User: A valine on one helix of a GCN5-related N-acetyltransferase from Methanohalobium sits ringed by the side chains of a 91-residue minibinder. How does the rest of the site look?

Target: MDSDIRIREATNVDLLSVRLLLSTCFLEMDDVAIDDFIVAETIDRTKIIGIAAEVNQNHPEIHTVAVHPNYRAKGIGSKLVRYILNRQPEQRERIYVHTVAPEFFNKLGFLRADEVYYRGYITMYYPLI

Starting binder: SKKTPEEYAKIIAEIAKNAEDFEAALDKGAKKILEFAAENPDDPKAFKELSKLLKKYGDETLKSKEKKEIIEALIKFLDYYGWLVFGDEFD

Modelled complex:
Amino acid sequence: MDSDIRIREATNVDLLSVRLLLSTCFLEMDDVAIDDFIVAETIDRTKIIGIAAEVNQNHPEIHTVAVHPNYRAKGIGSKLVRYILNRQPEQRERIYVHTVAPEFFNKLGFLRADEVYYRGYITMYYPLI
Amino acid sequence: SKKTPEEYAKIIAEIAKNAEDFEAALDKGAKKILEFAAENPDDPKAFKELSKLLKKYGDETLKSKEKKEIIEALIKFLDYYGWLVFGDEFD
Repeated sequence: MDSDIRIREATNVDLLSVRLLLSTCFLEMDDVAIDDFIVAETIDRTKIIGIAAEVNQNHPEIHTVAVHPNYRAKGIGSKLVRYILNRQPEQRERIYVHTVAPEFFNKLGFLRADEVYYRGYITMYYPLI
Repeated sequence: SKKTPEEYAKIIAEIAKNAEDFEAALDKGAKKILEFAAENPDDPKAFKELSKLLKKYGDETLKSKEKKEIIEALIKFLDYYGWLVFGDEFD
């Protein structure tokens, strides 16, 4: 299960596959560059089954977390988020997320911020310091 | 009237060879892959054959890193699309 995936930074050759996974999950890439994504792929490197993005260098935010429907509830989303958290520089104070699924991020250690985000998204942050 | 996997591979390789813009070439190549898929809806062997042919023609005809990356991205898209259509048996 968890031993069957590899997480790495996306490259240009992943662009169409990332777009297709987003579409499969009824999501859009918006203005996020492919270079801002990480991918979870099967160990044989044939399938991209999960993705996440980090944006806004000055106010870092986890923008997109998506897992292929057939691979959900296997901890892949958590592994993607933890990968982003573990690569943050030592001086980074916090990283943000705006989500409709606050329970998922709360289990990972994110806390609710006081601000309200547009259209029912909840702002949360992870205290890195 | 339908193109063979080899005919599609030559067309897609030519798109990569003549590319002036990376994303435009990906969009054109992806469109051709979707045309191929529509003509071969129940034929996972045809998908595997096209993937092999794209690897062959990419290695034989493309000289720049960017053009090789275009064909590599299109191969990844084709294989992923095949898996979405045919499931785990596609492997």

Expert: That valine is the target's V13. With L15, L16 and L20 it forms a hydrophobic patch, bordered by R19, K47, H68 and Y71. The binder's second and fourth helices lie across it. The structures, and every verdict on whether binding rises, falls or holds, are computed rather than measured. Each variant carries swaps in the binder and is compared with the reference, the best design so far.

User: Binder residues E69 and A73 both rest on the target's V13. What do E69I and A73V do together?

Expert: Predicted affinity is much lower, and the binder has no reliable placement. Two branched side chains may crowd the valine, though this variant cannot separate their effects.

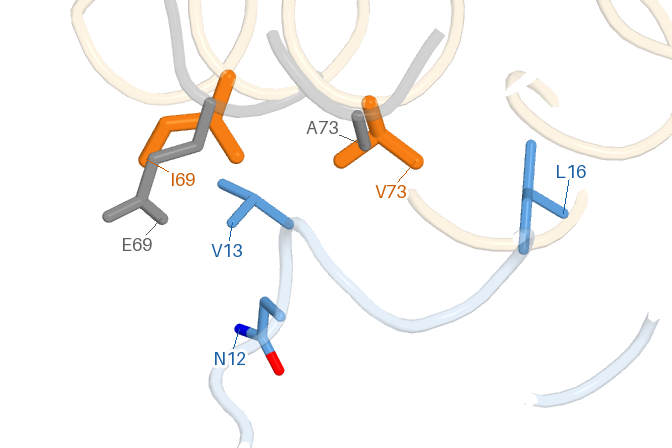
E69I and A73V near target N12, V13 and L16, with old side chains gray, new ones orange and target residues blue. The close-ups each come from a single predicted structure, whose polar contacts are dashed; some don't hold up in repeat predictions, and the text doesn't count them.

User: E72 also touches the target's V13. What about E72T?

Expert: The swap is predicted to be neutral and is not kept. Threonine maintains the contact, so glutamate's length and charge seem dispensable here.

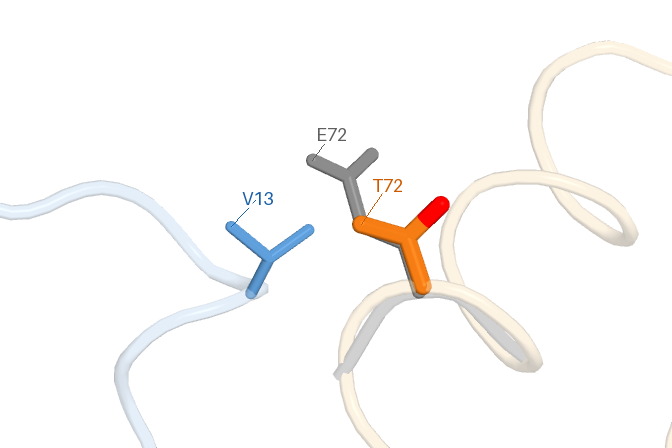
E72T beside target V13.

User: And E69I alone, replacing that glutamate against the target's V13?

Expert: It is predicted to impair binding. Isoleucine only grazes the target's N12 and V13, so a greasier side chain apparently brings no better fit. The loss is milder than with A73V included, which suggests that the valine does harm of its own.

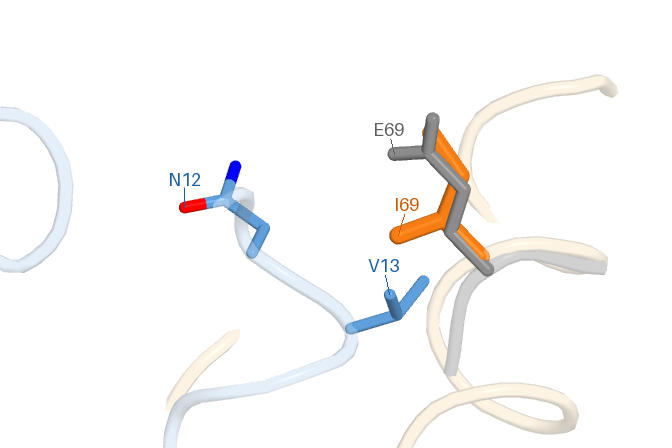
E69I beside target N12 and V13.

User: K76 leans on the target's V13, close to the like charge of its R8. How does K76M fare?

Expert: It is inferior by the score, and its binding pose is uncertain. Removing a repulsion ought to help, so the starting contacts do not explain this result.

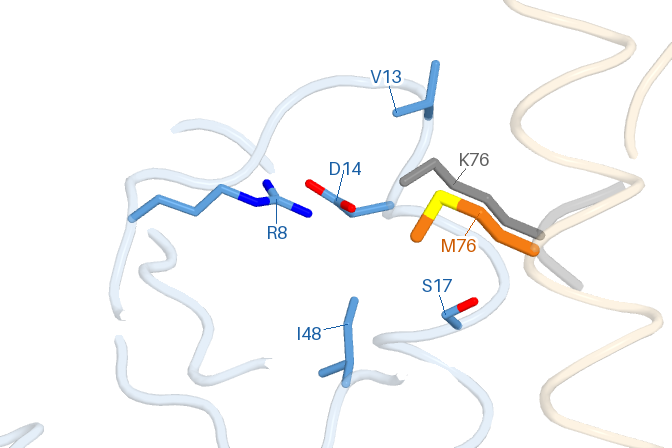
K76M among target R8, V13, D14, S17 and I48.

User: What if A73V, at the contact with target V13, is paired with L74I, where leucine just brushes target L16?

Expert: The pair is predicted to diminish binding sharply, and no dependable pose emerges. Crowding at position 73 is again plausible, but L74I may contribute.

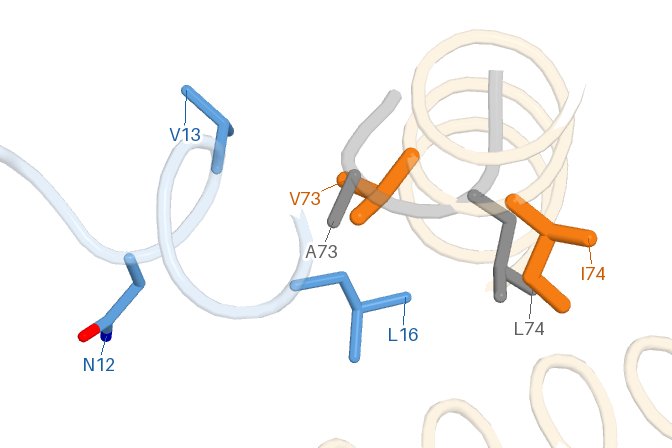
A73V and L74I near target N12, V13 and L16.

User: K10, in the first helix, has no lasting contact with the target. What comes of K10E with A73Q, against target V13?

Expert: This variant is far inferior by the score, with its placement unresolved. Glutamine may be too large for the alanine's space, although an indirect effect of K10E cannot be excluded.

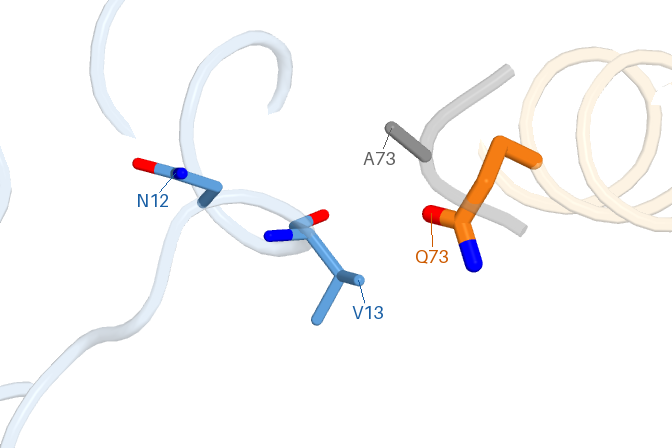
A73Q near target N12 and V13.

User: W83 lies against the target's K47, H68 and Y71. How about W83F plus A73N, at the V13 contact?

Expert: Together they are predicted to be strongly deleterious, and the model cannot position the binder with confidence. Asparagine adds polar bulk beside a hydrophobic residue, while phenylalanine offers less ring surface than tryptophan. Either could matter.

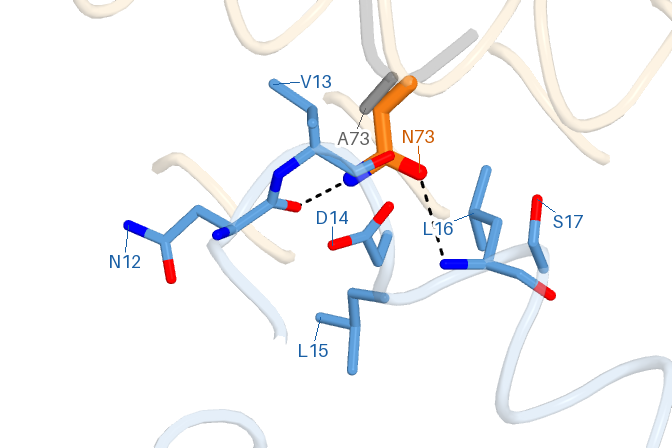
A73N beside the target stretch from N12 to S17.

User: In the second helix, E23 touches the target's L15 and forms a salt bridge with its R19. What does E23Y do?

Expert: Predicted affinity is far lower, with no trustworthy pose. The likely cost is the salt bridge, which an uncharged tyrosine cannot make, and the ring may also fit poorly.

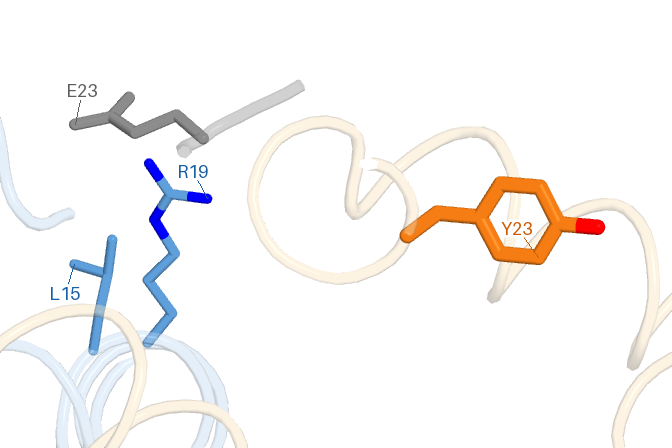
E23Y overlaid on the reference pose, with target L15 and R19.

User: F22 meets the target's N12, and F77 covers its L16 and L20. What happens with F22Y and F77Y?

Expert: They are predicted to impair binding severely, leaving the arrangement of the complex in doubt. Each adds a hydroxyl, which can be costly if buried without a partner, but the two are not distinguished here.

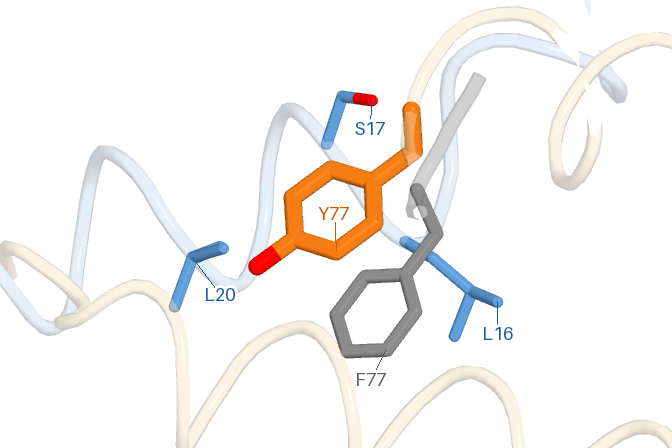
F77Y overlaid on the reference pose, with target L16, S17 and L20.

User: Suppose F77Y, over those same leucines, goes with E69D, at the contact with target V13?

Expert: Predicted affinity is higher, and this variant becomes the reference, carrying both swaps forward. D69 still touches the target's V13, Y77 still covers its L16 and L20, and the binder's Y80 gains a contact with target L21. Neither swap can be credited alone. Tyrosine can evidently fit at 77, which casts suspicion on F22Y in the previous variant.

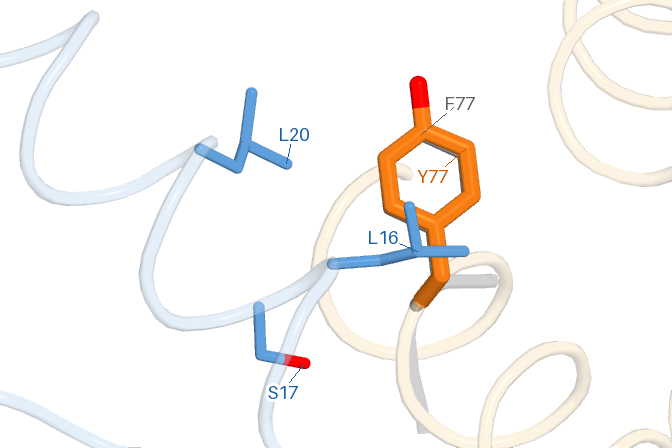
F77Y with target L16, S17 and L20.

User: L84 sits against the target's L20. What is the effect of L84Q?

Expert: It is predicted to boost binding, so Q84 joins D69 and Y77 in the reference. Glutamine hydrogen-bonds to the target's T24 and H68, and the binder's Y80 now touches H68 too. This position lies where the hydrophobic patch meets polar groups, which probably suits an amide better than a leucine.

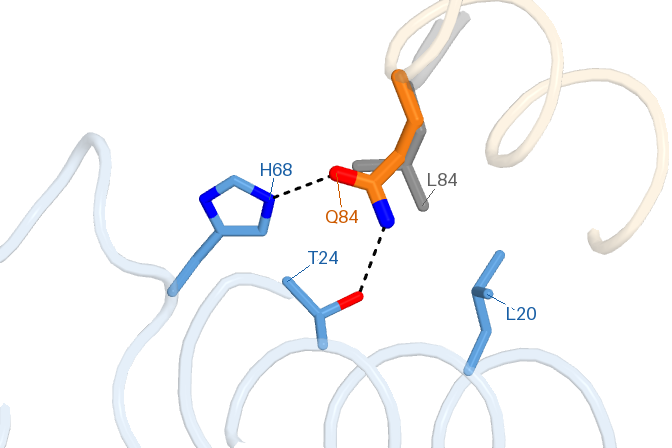
L84Q with target L20, T24 and H68.

User: What about W83P, replacing the ring that rests on the target's K47, H68 and Y71?

Expert: Predicted affinity falls steeply, and no clear binding mode remains. Proline removes a broad packing surface and lacks the backbone NH that a helix uses for hydrogen bonding, so both contact and shape may suffer.

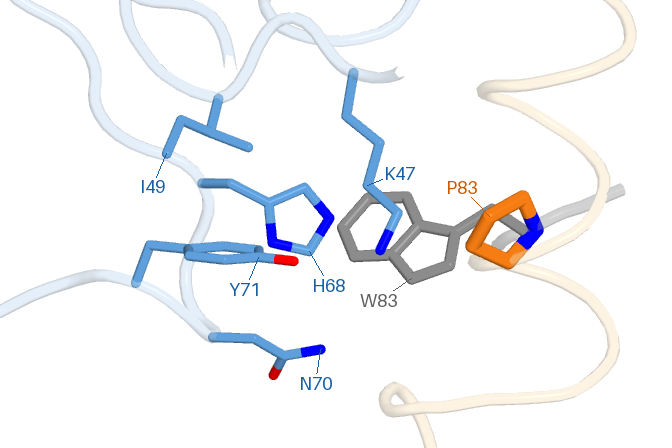
W83P near target K47, I49, H68, N70 and Y71.

User: K76 is by the target's V13 and R8, and D91, in the binder's tail, makes a salt bridge with target K47. How do K76P and D91E fare?

Expert: The combination is predicted to be highly deleterious, with an unreliable pose. D91E preserves the charge, so a proline within the main contact helix is the likelier cause, though it is not isolated.

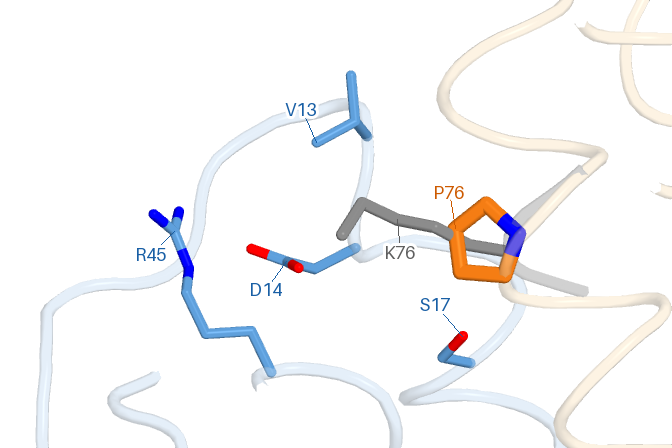
K76P near target V13, D14, S17 and R45.

User: And K76S alone, at that spot beside the target's V13 and R8?

Expert: It is predicted to diminish binding greatly, again without a convincing pose. Methionine, the closest to lysine in length, loses less than serine does against its own reference, so reach may count. Lysine's charge may also help, since the target's D14 is nearby.

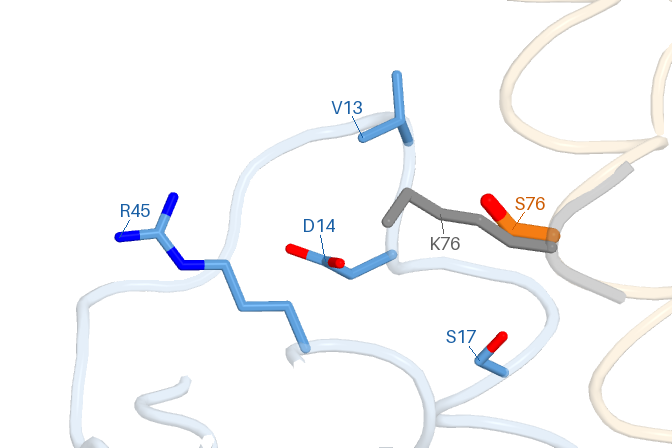
K76S near target V13, D14, S17 and R45.

User: D69 touches the target's V13, and Q84 hydrogen-bonds to its T24 and H68. What do D69E and Q84F give?

Expert: The variant is inferior by the score and is not carried forward. E69 keeps the V13 contact, while F84 rests on the target's L20, T24 and H68 without the hydrogen bonds. The binder's Y80 loses touch with H68, and its K76 gains a salt bridge to target D14. Losing the hydrogen bonds is a plausible cause, consistent with L84Q, but D69E may share responsibility.

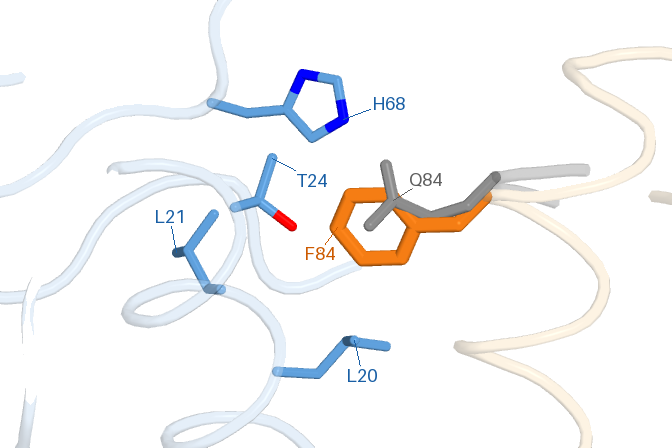
Q84F with target L20, L21, T24 and H68.

User: L26 nestles against the target's L15 and L16. What does L26Y do?

Expert: It is predicted to impair binding heavily, and the binder's position becomes uncertain. A large ring with a polar tip probably fits badly against the two leucines.

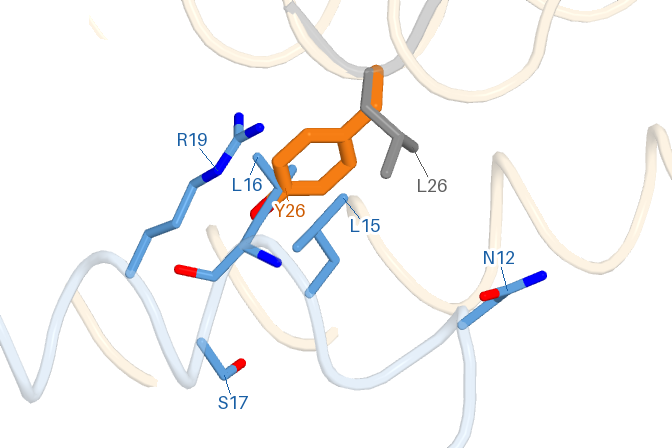
L26Y overlaid on the reference pose, with target N12, L15, L16, S17 and R19.

User: Which design is best overall?

Expert: The one carrying E69D, F77Y and L84Q. Its predicted affinity is far higher than that of the starting binder, and its interface is modelled with confidence.

Final binder: SKKTPEEYAKIIAEIAKNAEDFEAALDKGAKKILEFAAENPDDPKAFKELSKLLKKYGDETLKSKEKKDIIEALIKYLDYYGWQVFGDEFD

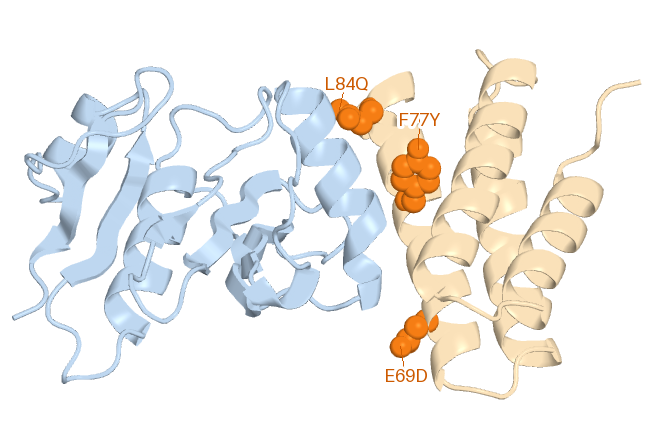
The whole final complex, with the target pale blue, the binder pale orange and the side chains that differ from the start as orange spheres.

User: So what does this target want from a binder?

Expert: The predictions favor a close fit over the hydrophobic patch, with polar partners at its rim. Around the target's V13, they favor a small alanine at binder position 73 and lysine at 76, while 72 accepts threonine as well as glutamate. Aspartate at 69 is favored in combination with tyrosine at 77.

The target's L15, L16 and L20 are covered by the binder's L26, A30, Y77, Y80 and Y81, and Y80 also hydrogen-bonds to the backbone of target I48. A30, Y80 and Y81 are never varied, so their importance is inferred from contacts alone.

At the rim, the predictions favor an acid at 23 facing the target's R19, tryptophan at 83 against its K47, H68 and Y71, and glutamine at 84 bonding to its T24 and H68. The binder's D27 and D91 add salt bridges to target R19 and K47, respectively.

They disfavor tyrosine at 23 or 26, isoleucine at 69, methionine or serine at 76, and proline in the fourth helix. On evidence from paired swaps only, they also argue against larger residues at 73, tyrosine at 22 and phenylalanine at 84.